Reading a Two-Helix Minibinder Against a Flavobacterium Monooxygenase, One Mutation at a Time

Our target today is an antibiotic biosynthesis monooxygenase from Flavobacterium sp. 5, and the stretch we work with may be one domain of the full protein.

Target sequence: MIFYKDLVFDFENFTIVIIKKIKTMKSYCNLSFIIVLVLLFTQSKIYGQKEKTSVKKSNATEMENQDTTTNTVYFIDKFYVPKSSVNEFKQKANYNRTFIKTLAGYINGEAFEQTDTLGNLTILTIATWENQEYLDNAKSMIQAEFKRAHFNPTEFYQRLNIKLERGVYQELVE

The binder is a minibinder of 75 residues, built as two helices joined by a loop.

Starting binder sequence: NDDDDEKEEMKLILLDTQHALQAEELKLKRKYRAVKAAQKGDDDEEAKEELAELAEAIKAAKEGIEIVKGLQKQL

Computed backbone of the complex, before any changes:
């Protein structure tokens, strides 16, 4: 019950922030108007007032899609990190892992490491996402954060001599 | 030029808006599943009303996400 009030308040605060940002823009008035309409319409449905005059709620129709089930995807990275690069890599990796935990659809994250006798590091990371669509959207948010921070991951890995193997997996069933 | 700067800012606004709608959709879907699991049979009218309200809110969030995605393609 308290959670429901906090949910509604948080989305309302987001809408206010977006309106303030849009007011400083001189272009894109049509897009700005549409964004505000989408946010206000969604907000009205979240507040939950059912003043409907439609047919009664005995409809047996479930939500239109069957996608209330999860189709979980696993984003897996394997890094090969030379000894000389370990400290700098771990700092950046920790920042990135902390950031992705804030993104919609993030479920869980695990990181495993192995160091050889020369001090070279191998790291395996697994990020679990609600489905492929949430992962794809998270990638867009991550790229925007990299741009804001002036971070180029390709140049970072090349400078540090880091090798990356990356894939997206689904749970093996049956 | 200055139009390129405002275009980039609008792209970030659209991404932030999409992300907020997706976070809300996920919270609503999780609540829907919880209410459904706690339902005390088909004559639980409080649960049926809440499920209907949640379904409408989820639909609105999904439609908003698709609109925002479409705006991003135009930009």
């Amino acid at each position: 019950m308290i959670f429901y009030k906090d949910l509604v308040f948080d989305f309302e605060n987001f809408t206010i922030v977006i309106i303030k940002k849009i007011k400083t823009m001189k272009s894109y008035c049509n897009l700005s108007f549409i964004i505000v309409l989408v946010l206000l319409f969604t907000q009205s449905k979240i507040y939950g007032q059912k003043e409907k005059t439609s047919v009664k709620k005995s409809n047996a129709t479930e939500m239109e899609n069957q996608d209330t089930t999860t189709n979980t995807v696993y984003f897996i990275d394997k890094f090969y990190v030379p000894k000389s690069s370990v400290n700098e890599f771990k700092q950046k990796a920790n920042y990135n892992r902390t950031f992705i935990k804030t993104l919609a659809g993030y479920i869980n994250g695990e990181a495993f490491e192995q160091t050889d006798t020369l001090g070279n590091l191998t790291i395996l990371t697994i990020a679990t996402w609600e489905n492929q669509e949430y992962l794809d959207n998270a990638k867009s948010m991550i790229q925007a954060e990299f741009k804001r921070a002036h971070f180029n991951p390709t140049e970072f890995y090349q400078r540090l001599n880091i090798k990356l193997e990356r894939g997206v997996y689904q749970e093996l069933v049956e | 030029n200055d139009d390129d700067d405002e275009k980039e800012e609008m792209k970030l606004i659209l991404l932030d808006t999409q992300h907020a709608l997706q976070a809300e959709e996920l919270k609503l879907k999780r609540k829907y599943r919880a209410v459904k699991a706690a339902q005390k049979g088909d004559d639980d009218e409080e649960a049926k009303e809440e499920l209907a309200e949640l379904a409408e809110a989820i639909k609105a969030a999904k439609e908003g996400i698709e609109i925002v995605k479409g705006l991003q393609k135009q930009l």

Nobody has measured how tightly any of these proteins bind; the structures and the outcomes are all computed.

The site on the target is mostly helical, and much of it is oily: Phe11, Phe14, Ile18, Ile22, Leu31, Ile35, Val38 and Leu39 all belong to it. Around these sit charged residues, with Lys21, Lys45 and Lys147 on the positive side and Glu130 and Glu133 on the negative side. Tyr134 and Asn137 add polar groups.

In the starting model, helix 1 of the binder does most of the work. Its Leu14 packs against the target's Ile35, its Ala20 sits against Phe11 and Phe14, and its Arg30 forms a salt bridge with Glu130. Helix 2 adds Glu56, paired with the target's Lys45, and Lys69, paired with Glu133. We now change the binder step by step, comparing each variant with the working design, meaning the best one so far.

We begin in helix 1 with L26Q. This variant is predicted to be severely damaging. In the working design, Leu26 packs against the target's Glu130 and Tyr134. With glutamine there, the model gives no reliable placement of the complex, so there are no new contacts to read and the contacts cannot tell us why. The working design keeps Leu26.

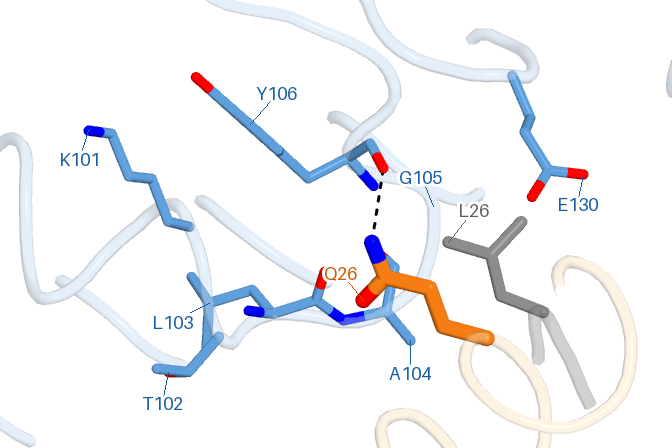
L26Q in close-up, with the old side chain gray, the new one orange and the target's residues, including Ala104, Gly105 and Glu130, in blue. Throughout, dashed lines are the polar contacts of just the one model drawn; some don't hold up in repeat predictions, and the text doesn't count them.

The next variant stays at the same position with L26F. The mutation is predicted to be tolerated, with essentially no change. Phe26 still packs against Glu130 and Tyr134 and also reaches the target's Ala104 and Gly105. Elsewhere, the binder's Gln18, His19 and Gln22 each lose a hydrogen bond, while Asp16 gains a salt bridge with Arg148. A large nonpolar ring can plausibly stand in for leucine here, but it brings no predicted gain, so leucine stays.

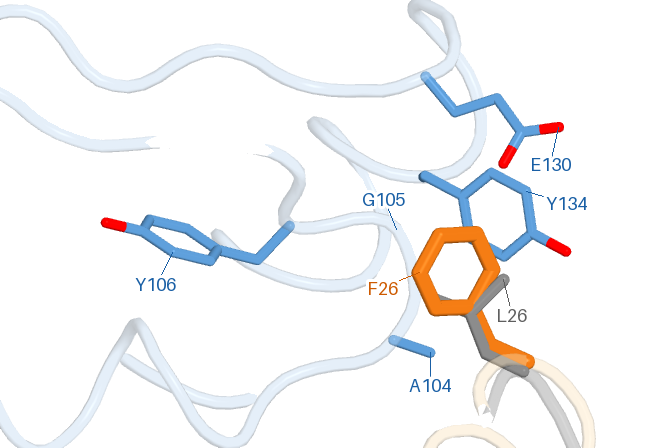
L26F in close-up, with the old binder laid onto the new pose and the target's Ala104, Gly105, Glu130 and Tyr134 shown.

One turn further along helix 1 we try R30L. Modelled binding suffers badly: this variant is predicted to be severely damaging. Arg30 makes a salt bridge with the target's Glu130, and the leucine version has no dependable pose. A likely reason is that leucine sets an oily side chain where the target offers a charged acid. Arg30 remains in the working design.

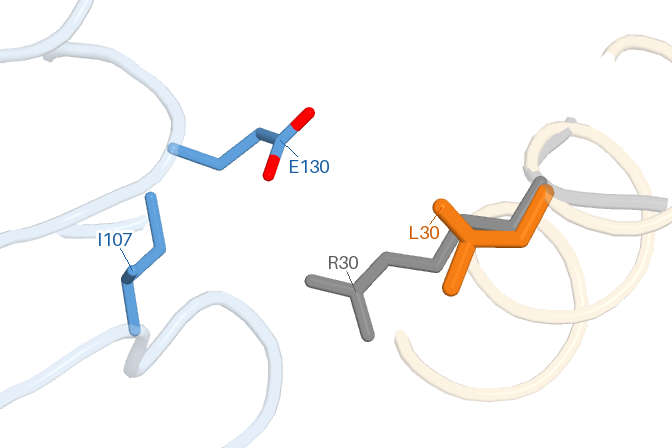
R30L laid onto the earlier design's pose, with the target's Ile107 and Glu130 shown.

Now three mutations arrive together, all in helix 1: I13Q, A20D and Y32K. The combination is predicted to be severely damaging. Before the change, Ile13 packs on the target's Ile18 and Lys21, Ala20 on Phe11 and Phe14, and Tyr32 on Met63. Afterwards the complex cannot be placed with confidence. Each mutation puts a more polar or charged side chain near nonpolar target groups, which may be the trouble, but the trio does not tell us which one matters most. None is carried forward.

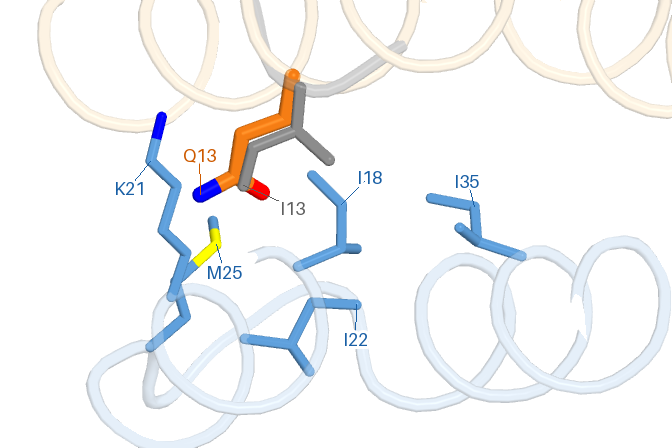
I13Q laid onto the earlier design's pose, with the target's Ile18, Lys21, Ile22, Met25 and Ile35 shown.

Another trio follows: D3Q and L15V in helix 1, with A61K in helix 2. Together they are predicted to be damaging. Asp3 and Ala61 make only marginal contact, with the target's Tyr28 and Thr42 respectively, while Leu15 packs properly on Met141. The new complex again lacks a trustworthy pose. Valine is smaller than leucine, so lost packing at position 15 is one possible cause, though this variant cannot separate it from the other two changes. The working design is unchanged.

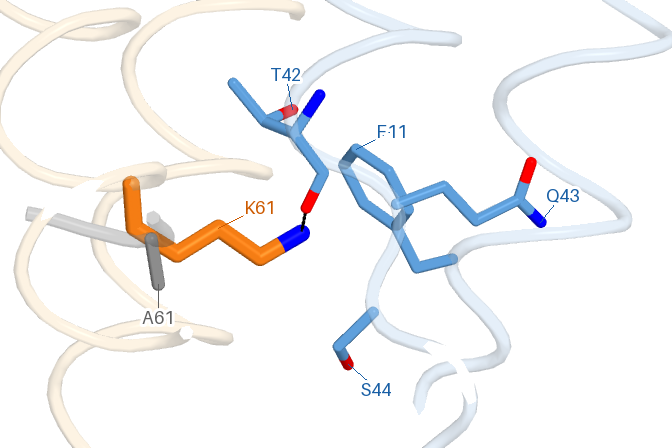
A61K in close-up, with the target's Phe11, Thr42, Gln43 and Ser44 shown.

We return to position 20, in helix 1, with A20G alone. This variant is predicted to be strongly advantageous. Ala20 packs against the target's Phe11 and Phe14; Gly20 only grazes them, along with Tyr4 and Phe9. The gains appear at its neighbors. Ile13 gives up Ile18 but now packs on Ile22 and Met25, and Thr17 trades Phe14 for Ile35. Perhaps having less bulk at position 20 lets the rest of the helix settle better against the target. A20G joins the working design.

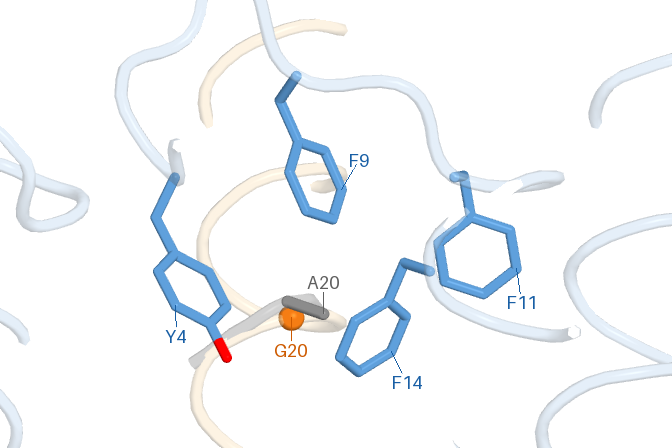
A20G in close-up, with the target's Tyr4, Phe9, Phe11 and Phe14 shown.

Two residues on, still in helix 1, comes Q22L. The mutation is predicted to be advantageous, by a plain margin. Gln22 hydrogen-bonds to the target's Glu133 and Asn137 through its side chain, and to Tyr134 through its backbone. Leu22 gives up the side-chain bonds, keeps the backbone one, and packs against all three residues. Nonpolar contact, particularly with the tyrosine ring, may be worth more here than the lost polar bonds. Q22L is carried forward.

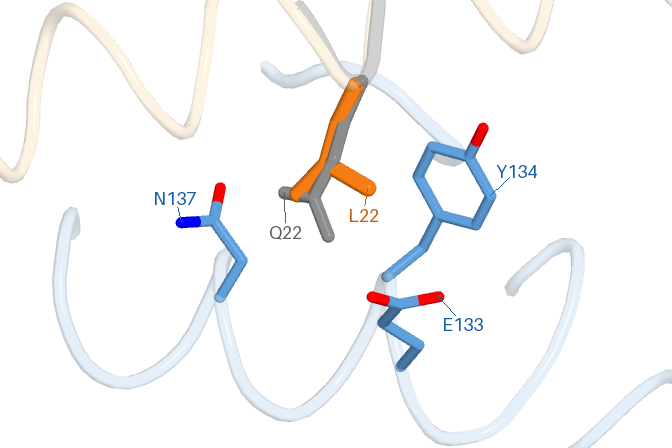
Q22L in close-up, with the target's Glu133, Tyr134 and Asn137 shown.

With those two changes in place, we ask about L26Q again. This time it is predicted to be tolerated, leaving the outcome about where it was. Gln26 keeps the backbone hydrogen bond to the target's Tyr134 and the packing on Glu130 and Tyr134. Its side chain also bonds to the backbone of Gly105 and Tyr106. The same mutation looked severely damaging in the starting design, so its effect depends on its surroundings, and the contacts do not explain how. Leucine is retained.

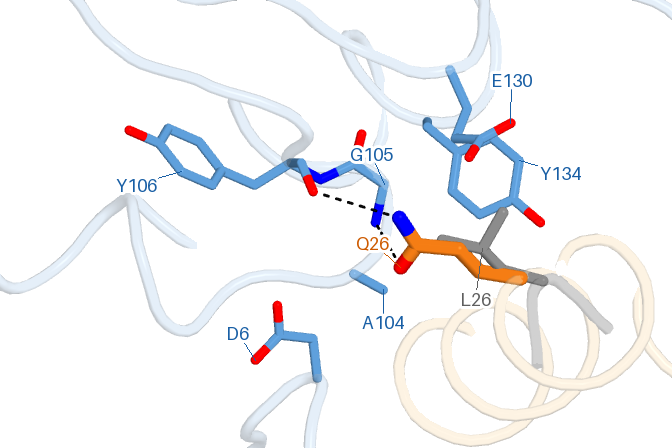
L26Q in the newer working design, with the target's Asp6, Ala104, Gly105, Tyr106, Glu130 and Tyr134 shown.

The next variant combines L26M and R30Q in helix 1 with A60T in helix 2. As a set, they are predicted to be advantageous, again plainly so. Met26 keeps every contact Leu26 had with Glu130 and Tyr134. Gln30 gives up the salt bridge with Glu130 and finds no steady partner. Thr60 leaves Phe41, stays on Lys45, and adds Thr42 and Ile46. Nearby, the binder's Glu24 gains a hydrogen bond to the target's Tyr47. Methionine is a flexible nonpolar side chain, so its fit here is unsurprising, but the benefit belongs to the set and cannot be divided. All three mutations enter the working design.

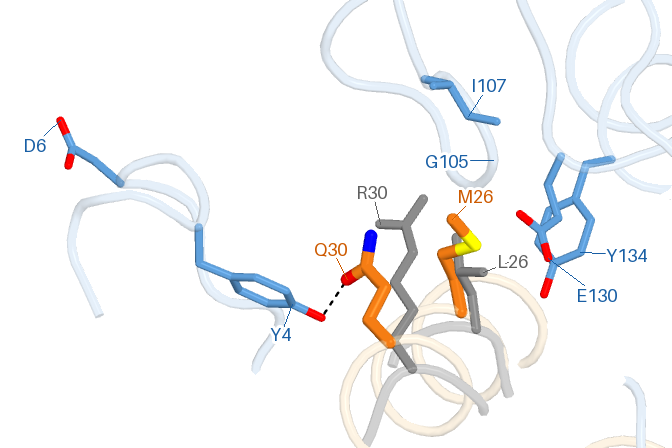
L26M and R30Q in close-up, with the target's Tyr4, Asp6, Gly105, Ile107, Glu130 and Tyr134 shown.

In helix 2, we test K69P. It is predicted to be severely damaging. Lys69 forms a salt bridge with the target's Glu133, while Pro69 has no steady contact with the target. The binder's Glu56 also loses its salt bridge with Lys45, and Lys7 and Leu28 lose packing. Proline fits poorly inside a helix, which may explain why the harm spreads beyond one position. Lysine stays.

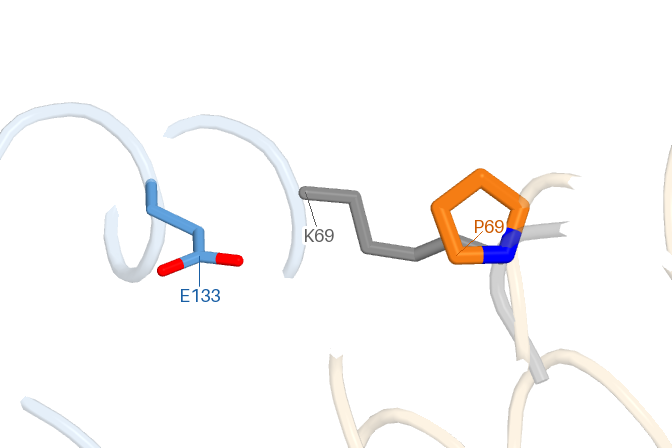
K69P in close-up, with the target's Glu133 shown.

Back in helix 1, L15S is on its own. This variant, too, is predicted to be severely damaging. Leu15 packs on the target's Ser140 and Met141, whereas Ser15 only skims Ser140. The binder also loses the Glu8 salt bridge with Lys147 and Gln18's contacts with Asn137. Serine is small and polar, so it probably cannot replace leucine's nonpolar packing against Met141. The working design holds on to Leu15.

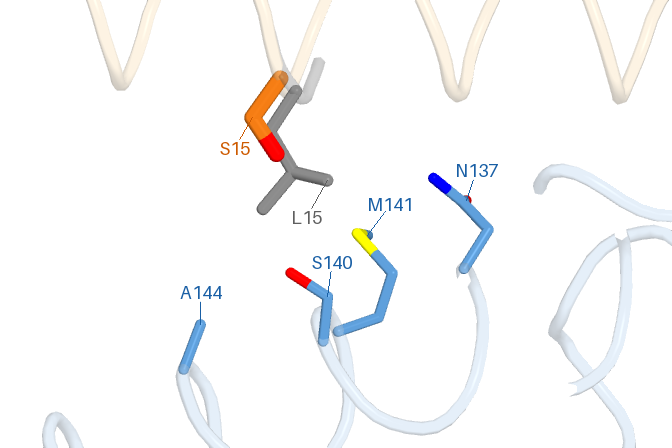
L15S in close-up, with the target's Asn137, Ser140, Met141 and Ala144 shown.

T17V changes a residue near the middle of the helix 1 interface. The prediction is that it is tolerated, with no real difference. Thr17 packs on the target's Ile35 and Leu39; Val17 packs on Ile35 and Ile18. The two side chains are close in size, which probably makes the exchange easy. With nothing gained, threonine remains.

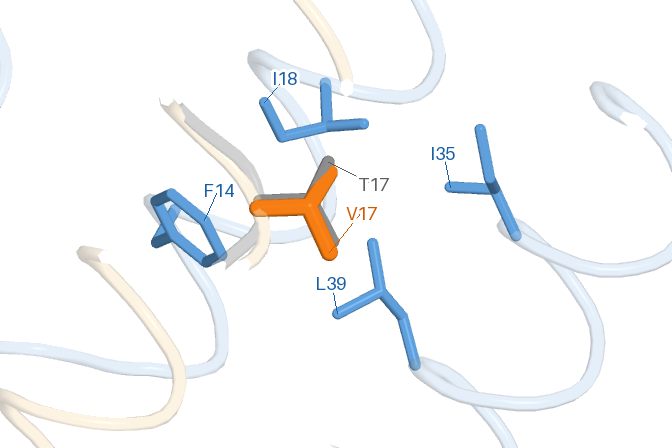
T17V in close-up, with the target's Phe14, Ile18, Ile35 and Leu39 shown.

Then comes E25L, also in helix 1. It is predicted to be damaging. Glu25 makes a hydrogen bond to the target's Tyr134, and Leu25 merely brushes that residue. Glu24 loses its contacts with Tyr47, and Lys29 its salt bridge with Glu130, while a few packing contacts appear elsewhere. Leucine's side chain cannot hydrogen-bond, a probable part of the cost. Glutamate is kept.

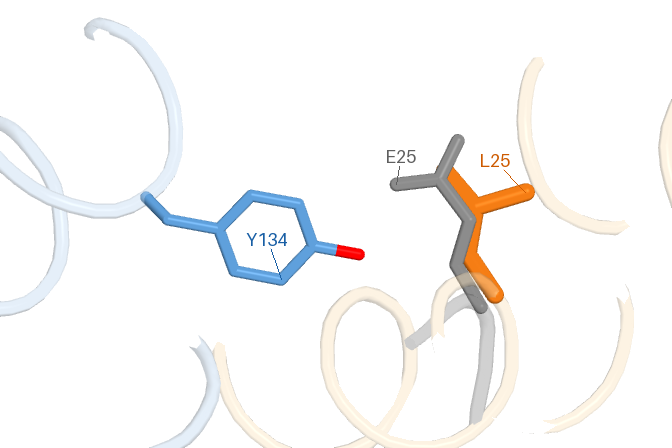
E25L in close-up, with the target's Tyr134 shown.

Three mutations come next: T17V and E24P in helix 1, and K48Q in helix 2. The combination is predicted to be severely damaging. Val17 makes the same contacts as when tested alone, where it was tolerated. Residue 48 has no steady target contact before or after. Glu24, though, packs on the target's Phe9, Phe11 and Tyr47 and hydrogen-bonds to Tyr47, and Pro24 keeps only Phe11. Proline within a helix is the natural suspect, but E24P is never isolated from K48Q. None of the three is adopted.

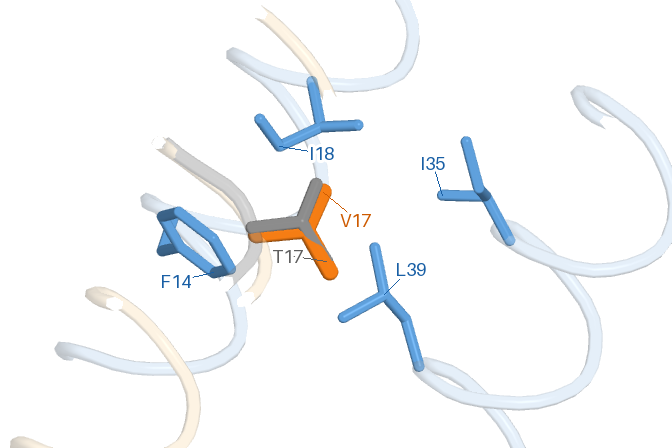
T17V from the three-mutation variant, with the target's Phe14, Ile18, Ile35 and Leu39 shown.

In helix 2, K59R swaps one positive side chain for another. It is predicted to be tolerated, and the outcome barely moves. Neither Lys59 nor Arg59 holds a steady contact with the target, and the charge is unchanged, so a flat result makes sense. Lysine stays.

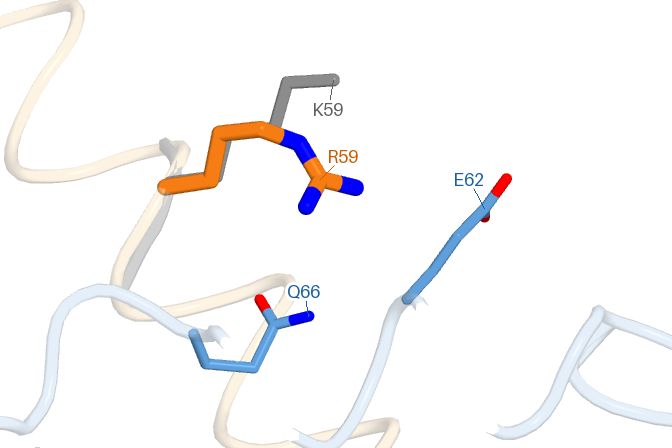
K59R in close-up, with the target's Glu62 and Gln66 shown.

Finally we revisit position 22 in helix 1 with L22E. This variant is predicted to be severely damaging. Leu22 packs on the target's Glu133, Tyr134 and Asn137 and has its backbone hydrogen bond to Tyr134; the glutamate version yields no dependable pose. Putting a negative charge beside Glu133 invites repulsion, a likely reason for the loss. Leu22 stays.

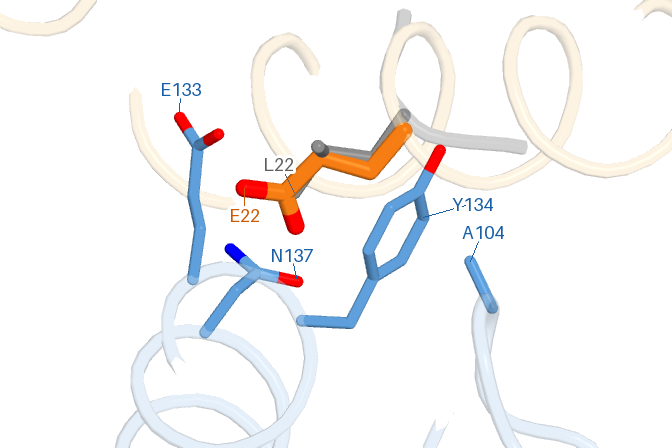
L22E laid onto the earlier design's pose, with the target's Ala104, Glu133, Tyr134 and Asn137 shown.

The overall best is therefore the working design carrying A20G, Q22L, L26M, R30Q and A60T, predicted to be far better than the start.

Final binder sequence: NDDDDEKEEMKLILLDTQHGLLAEEMKLKQKYRAVKAAQKGDDDEEAKEELAELAEAIKTAKEGIEIVKGLQKQL

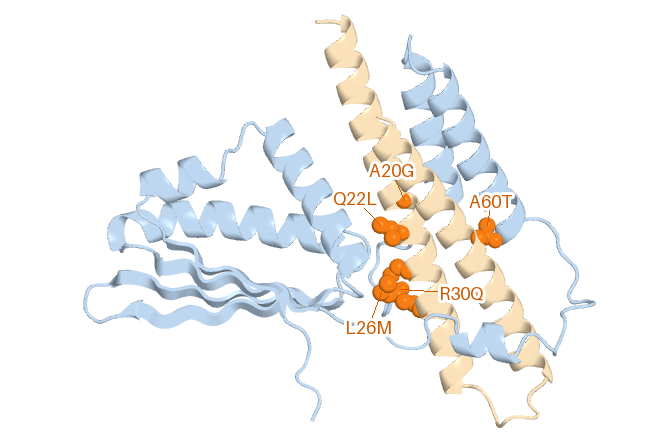
The whole final complex, with the target pale blue, the binder pale orange, and the side chains that differ from the start shown as orange spheres.

So what does this target want from a binder? The predictions favor a helix 1 that lays nonpolar side chains along the oily groove of the site. Position 15 wants leucine against Met141: serine is severely damaging, and valine appears only in a damaging trio. Position 22 favors leucine beside Tyr134, over glutamine and far over glutamate. Position 20 favors glycine facing Phe11 and Phe14; aspartate there was seen only in a failed combination.

Some positions are more forgiving. Position 17 accepts threonine or valine. Position 26 takes leucine, phenylalanine or methionine, while glutamine depends on the rest of the design. At position 30, leucine is badly damaging in the starting design, yet glutamine is acceptable within a favorable set, where Lys29 and Arg33 still pair with Glu130.

Polar partners matter at the edges. The predictions favor keeping Glu25 for Tyr134 and Lys69 for Glu133. Glu8 with Lys147 and Glu56 with Lys45 look sensible as charge pairs, but neither was mutated directly. The main things to avoid are an added negative charge next to Glu133, a small polar residue at position 15, and proline inside either helix, with the helix 1 case resting on a combined variant.